The target is the sHSP domain of the major egg antigen from Schistosoma mansoni.

Target sequence: AKGVHGLSYVDDGSGGKRLHVEVAVDPVYKPEDLFVNVDSNRVVVSGRHHKQKSDQHGRSSSFAEFSQSYAIPETVDPLSVSAQVVGNTLVLEAPLEKQHAITH

Starting binder: SEYARALIRRLREILEEARGRGSPRLQDLRDQLIDILDRLDASDSPAEIARLKREFERVRDQYYAELRKEPNPDPNLAVQENFIFEAYMREQ

Every structure here is predicted, and every verdict on binding is computed from those structures rather than measured.

The first variant, V79I/R90Q, changes two residues in the binder's helix 4. Neither has contacts we can assign, because the starting design cannot be placed reliably on the target. Predicted binding stays about the same. The placement is just as uncertain with a larger aliphatic side chain and one less positive charge, and the starting design remains the reference, the best design so far on which each variant is built.

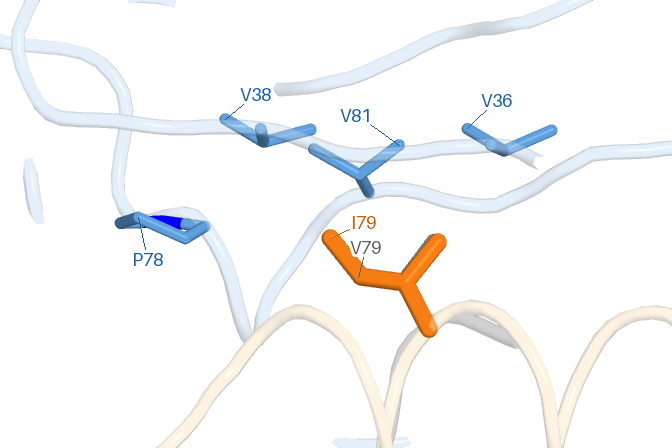
V79I is shown with target Val36, Val38, Pro78 and Val81, with the old side chain gray, the new one orange and target residues blue. Throughout, dashed lines are the polar contacts of just the one model drawn; the discussion ignores those that don't recur across predictions.

Y3H/V79I pairs the same isoleucine with a swap in helix 1, where Tyr3 likewise has no assignable partner. The modelled interface improves, and this becomes the reference. The binder now has a defined position: its Ile79 rests against target Val36, Val38 and Val81, while its His3 lies against target Lys30 and hydrogen-bonds to Glu32. Isoleucine plausibly suits that cluster of valines, but it brought no gain alongside R90Q, so the credit goes to the pair.

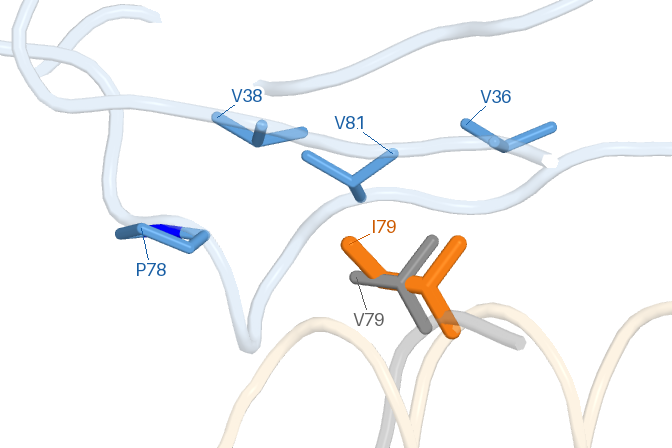
V79I is shown beside target Val36, Val38, Pro78 and Val81.

Both swaps in P75A/F83L fall in helix 4. Binder Pro75 touches target Pro78 and Leu79, and binder Phe83 spreads across target Leu34, Ala83, Gln84, Val85 and Leu90. The pair is predicted to improve binding greatly, and both swaps are carried forward. Ala75 keeps the proline's partners, while Leu83 retains only Leu34, Ala83 and Gln84. Binder Asn82 gains a hydrogen bond to the backbone of target Ala83, and binder Ile84 reaches target Glu32. The smaller leucine may let the helix settle closer, and alanine may relax its first turn, but the two effects cannot be separated.

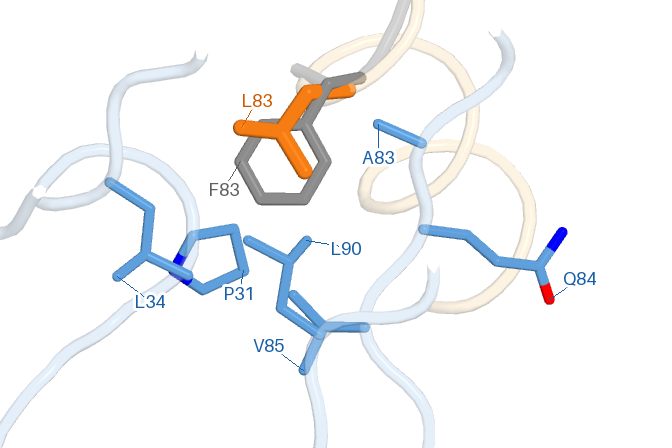
F83L is shown among target Pro31, Leu34, Ala83, Gln84, Val85 and Leu90.

L11Q/F56Y alters helices 1 and 3, where neither Leu11 nor Phe56 consistently touches the target. The modelled interface is essentially unchanged, so the reference stands. The more polar replacements also stay off the target, which probably explains the indifference. Binder His3 picks up packing against target Lys30, and binder Leu7 against target Glu32, without evident benefit.

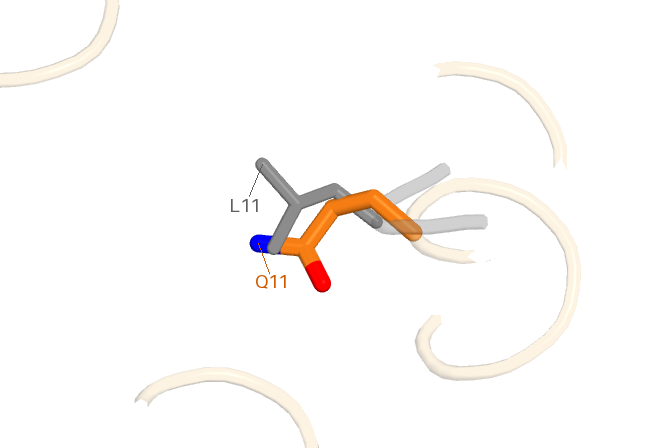
L11Q is shown with no target residue close enough to draw.

Next is L40M, a single swap at a helix 2 leucine with no lasting target contact. It is predicted to improve binding and joins the reference. Met40 does not engage the target either, but binder Ile84 now meets target Pro31, and binder Arg90 hydrogen-bonds to the backbone of target Val85. The flexible methionine may adjust how the bundle presents helix 4, although no direct contact explains the gain.

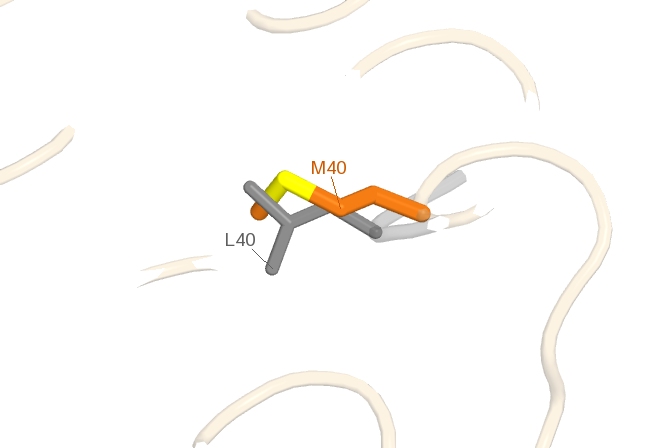
L40M is shown in helix 2, with no target residue within drawing range.

In R60Y/E81R, the outgoing residues are Arg60 in helix 3 and Glu81 in helix 4, both without a regular partner on the target. The modelled interface deteriorates sharply, and the variant is dropped. The binder can no longer be placed with confidence, leaving no new contacts to read. Removing one charge and reversing another could upset the bundle's own electrostatics, but that is conjecture.

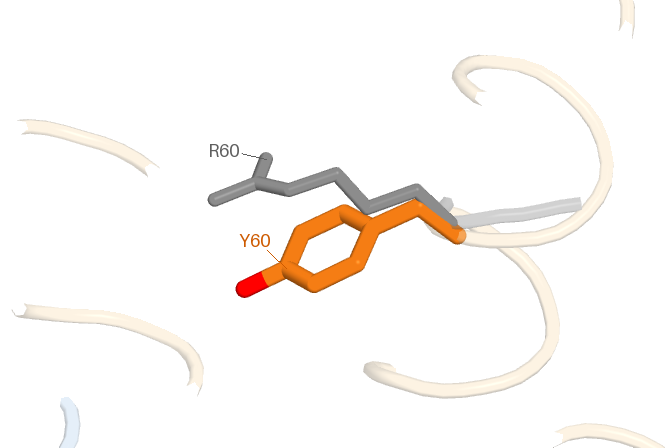
R60Y is shown with the old binder laid onto the new pose and no target residue near enough to draw.

H3R/D35A replaces His3, which hydrogen-bonds to target Glu32, and Asp35, a helix 2 residue outside the interface. Together they are predicted to impair binding severely, and neither is kept. Arg3 does form a salt bridge with Glu32, and binder Asn82 gains contact with target Ser82, but binder Arg90 loses its bond to the backbone of target Val85. Ala35 stays off the target. Either swap could be responsible, and an attractive charge pair evidently does not guarantee a better model.

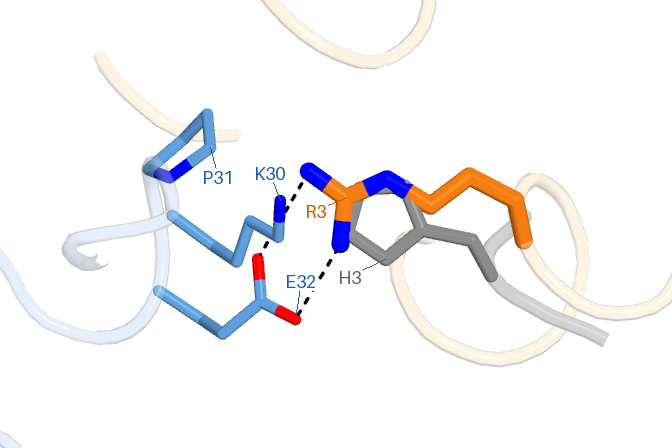
H3R is shown near target Lys30, Pro31 and Glu32.

L33M changes another helix 2 leucine that has no persistent contact with the target. Predicted binding holds level, and the reference keeps Leu33. Met33 also stays out of the interface. Binder His3 gains packing against target Glu32, while binder Ile84 and Glu86 let go of target Pro31 and Gln84 respectively. The bundle seems to absorb this conservative swap with only minor rearrangement.

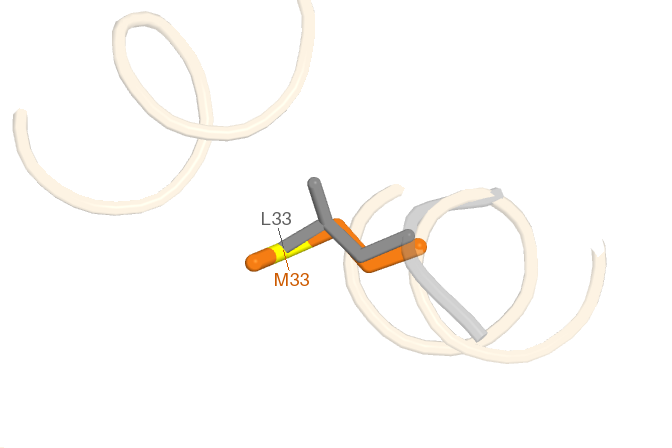
L33M is shown with no target residue close enough to appear.

H3Y restores the starting tyrosine in place of the histidine bonded to target Glu32. The modelled interface is neither better nor worse to any clear degree, so His3 stays. Tyr3 keeps the hydrogen bond and lies against target Lys30 and Glu32. Either polar ring appears to serve, and histidine is not essential in this background.

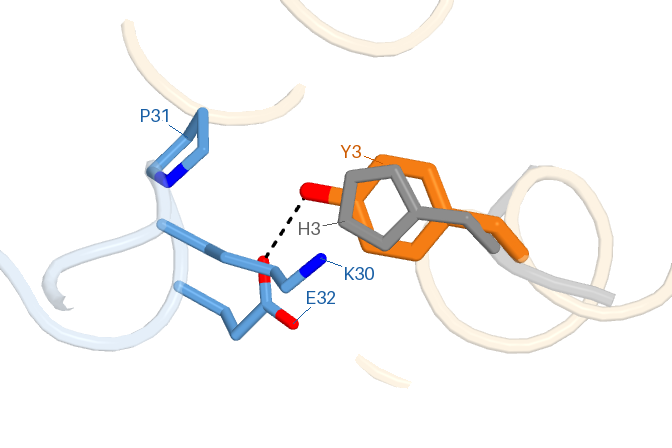
H3Y is shown alongside target Lys30, Pro31 and Glu32.

R60K/R90Q exchanges two binder arginines: Arg60 has no steady partner, whereas Arg90 hydrogen-bonds to target Gln84 and the backbone of Val85. The swaps make little difference to predicted binding and are not retained. Lys60 preserves the charge away from the interface, and Gln90 keeps only the Val85 bond. Binder His3 gains contact with target Lys30, while binder Leu67, Asn82 and Leu83 lose their links to target Leu79, Ala83 and Leu34 respectively. A neutral donor to the target backbone may be enough at position 90.

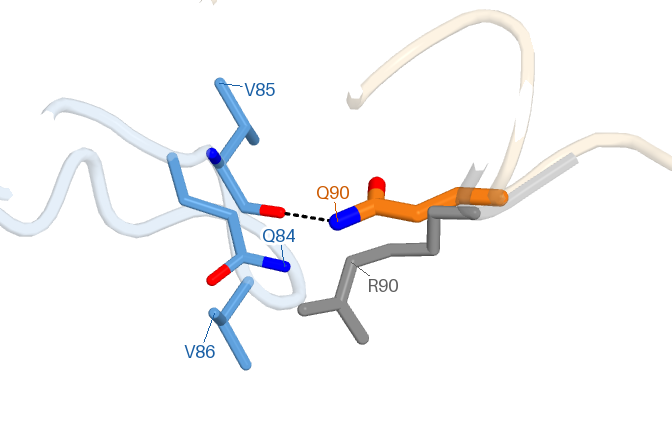
R90Q is shown next to target Gln84, Val85 and Val86.

With I79Y/N82F, two aromatics enter helix 4. Binder Ile79 sits among target Val36, Val38 and Val81, and binder Asn82 bonds to the backbone of target Ala83. A large deterioration of the modelled interface follows, and the reference is unchanged. Tyr79 leaves the valine cluster to lie on target Pro78 and Leu79, hydrogen-bonding to the backbone of Pro78 and Val81, while Phe82 finds no stable partner. The binder shifts, with helix 1 gaining contacts at target Lys30 to Glu32 and binder Pro73 and Ala75 lifting off. Tyrosine may be too bulky for the isoleucine's site, and a phenylalanine side chain cannot replace the asparagine's hydrogen bond.

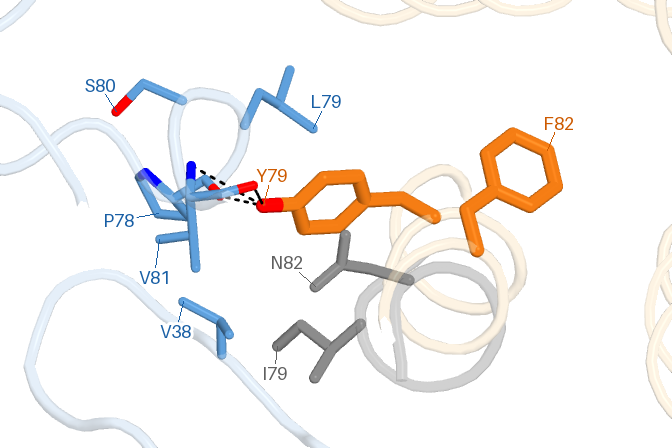
I79Y/N82F is shown with target Val38, Pro78, Leu79, Ser80 and Val81, the old binder laid onto the new pose.

H3L/A75P acts on His3, the partner of target Glu32, and Ala75, which touches target Pro78 and Leu79. This variant is predicted to impair binding heavily and is set aside. Leu3 only grazes Glu32. Pro75 keeps the alanine's partners, but binder Leu67, Ile84 and Glu86 lose contact with target Leu79, Pro31 and Gln84 respectively. The missing hydrogen bond at position 3 and proline's constraint on the backbone could both contribute.

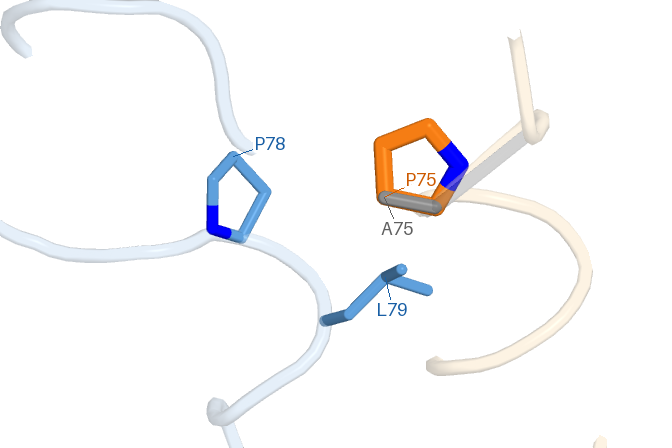
A75P is shown against target Pro78 and Leu79.

L67K changes a helix 3 leucine that leans on target Leu79. The modelled interface deteriorates markedly, so Leu67 is retained. Lys67 scarcely reaches Leu79, binder His3 loses its bond to target Glu32, and binder Asn82 and Leu83 both lose hold of target Ala83. Here a single swap accounts for the result. A charged side chain is probably a poor cover for the target leucine, and loosening that corner seems to unsettle distant contacts.

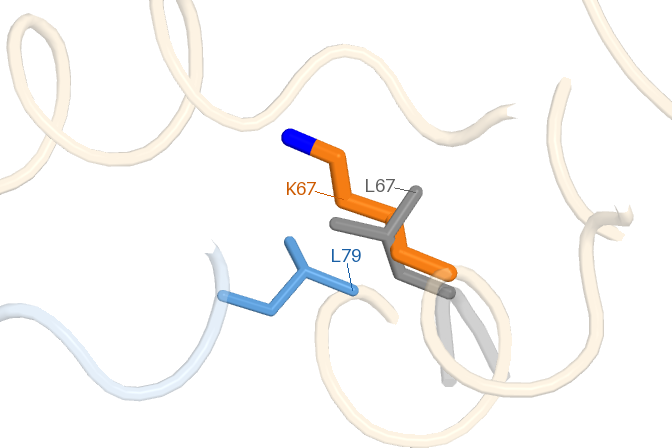
L67K is shown with target Leu79.

A87L enlarges a helix 4 alanine that sits against target Pro31. Predicted binding is badly impaired, and the swap is discarded. The model no longer gives a trustworthy placement for the binder. The likeliest reading is that the helix passes so close to Pro31 that a methyl group fits and a leucine does not.

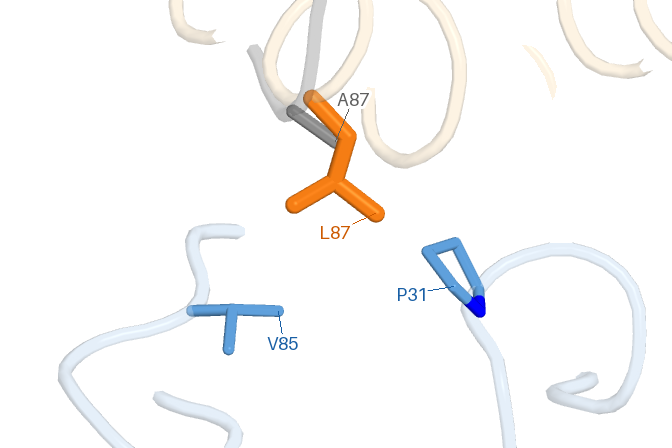
A87L is shown near target Pro31 and Val85.

In H3L/L67N, the residues replaced are His3, bonded to target Glu32, and Leu67, resting on target Leu79. The modelled interface deteriorates, and the reference stays. Leu3 merely brushes target Lys30 and Glu32, and Asn67 hardly meets Leu79. Helix 1 gains packing on target Glu32 and Phe35, but binder Gln80, Asn82 and Leu83 lose contacts with target Phe35, Ala83 and Leu34 respectively. This fits a preference for a polar ring at 3 and a hydrophobe at 67, without apportioning the loss.

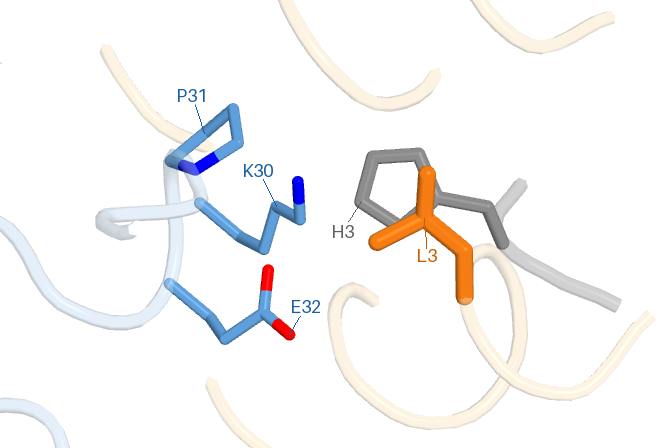
H3L is shown beside target Lys30, Pro31 and Glu32.

E86S shortens a helix 4 glutamate that lies along target Gln84. The swap is predicted to impair binding and is not adopted. Ser86 still touches Gln84 and even adds a hydrogen bond to the backbone of target Ala83, while binder His3 loses its bond to target Glu32. The local contacts do not explain the decline, though serine's weaker helix propensity might.

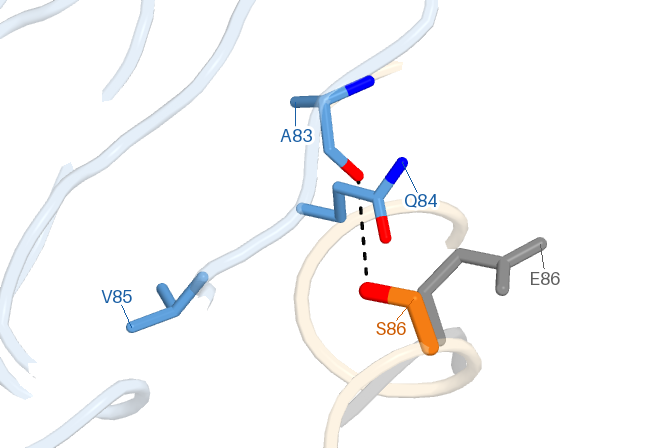
E86S is shown with target Ala83, Gln84 and Val85.

L26T/Q80V replaces Leu26, off the interface in helix 2, and Gln80, which hydrogen-bonds to the backbone of target Leu34 and Val36 and lies against Phe35. The modelled interface deteriorates steeply, and both swaps are left behind. Thr26 makes no consistent contact. Val80 touches target Phe35, Val36 and Asn37, but its side chain cannot hydrogen-bond. The binder moves, bringing helix 1 onto target Lys30 to Glu32 and pulling away from target Pro78 and Leu79. Losing the amide's hold on the strand is a plausible cause, although Thr26 may contribute.

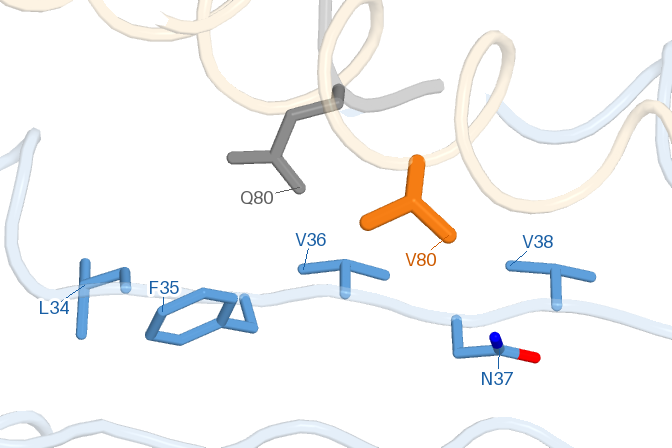
Q80V is shown along target Leu34, Phe35, Val36, Asn37 and Val38.

The best design overall is the reference established by L40M. It carries Y3H/L40M/P75A/V79I/F83L, has a confidently modelled interface, and is predicted to bind far better than the start.

Final binder: SEHARALIRRLREILEEARGRGSPRLQDLRDQLIDILDRMDASDSPAEIARLKREFERVRDQYYAELRKEPNPDANLAIQENLIFEAYMREQ

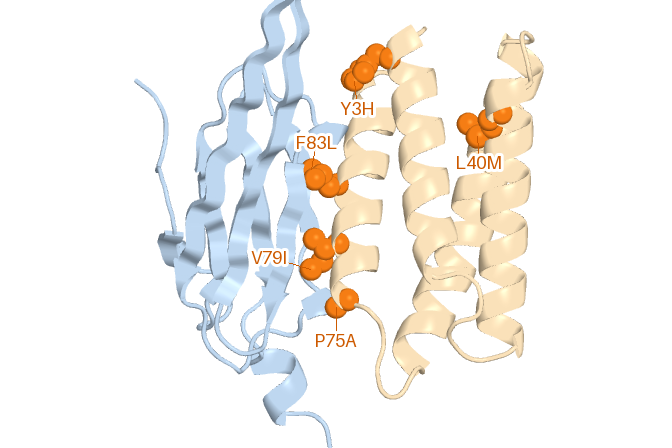
The whole final complex is shown with the target pale blue, the binder pale orange and the side chains that differ from the start as orange spheres.

Against this target, the predictions favor a helix laid along two strands, Leu34 to Val38 and Ser82 to Val86, with moderately sized aliphatic side chains at its center. Binder Ile79 covers target Val36, Val38 and Val81, and binder Leu83 meets target Leu34, Ala83 and Gln84. Around them, polar side chains hold the target's backbone: binder Asn76 bonds to Val38, Gln80 to Leu34 and Val36, Asn82 to Ala83, and Arg90 to Val85, a job glutamine can also do.

At the margins, the models favor a small residue at binder position 87 against target Pro31, a hydrophobe at 67 against target Leu79, and glutamate over serine at 86. Histidine or tyrosine at 3 can hydrogen-bond to target Glu32. Alanine at 75 and leucine at 83 are supported only by paired swaps, while methionine at 40 helps on its own without touching the target.

The clearest things to avoid, on these predictions, are bulk at 87 and lysine at 67. Paired swaps also caution against aromatics at 79 and 82, removing the amide at 80, and changing the charges at 60 and 81 together. A new salt bridge or hydrogen bond should be judged by whether the rest of the modelled interface stays seated.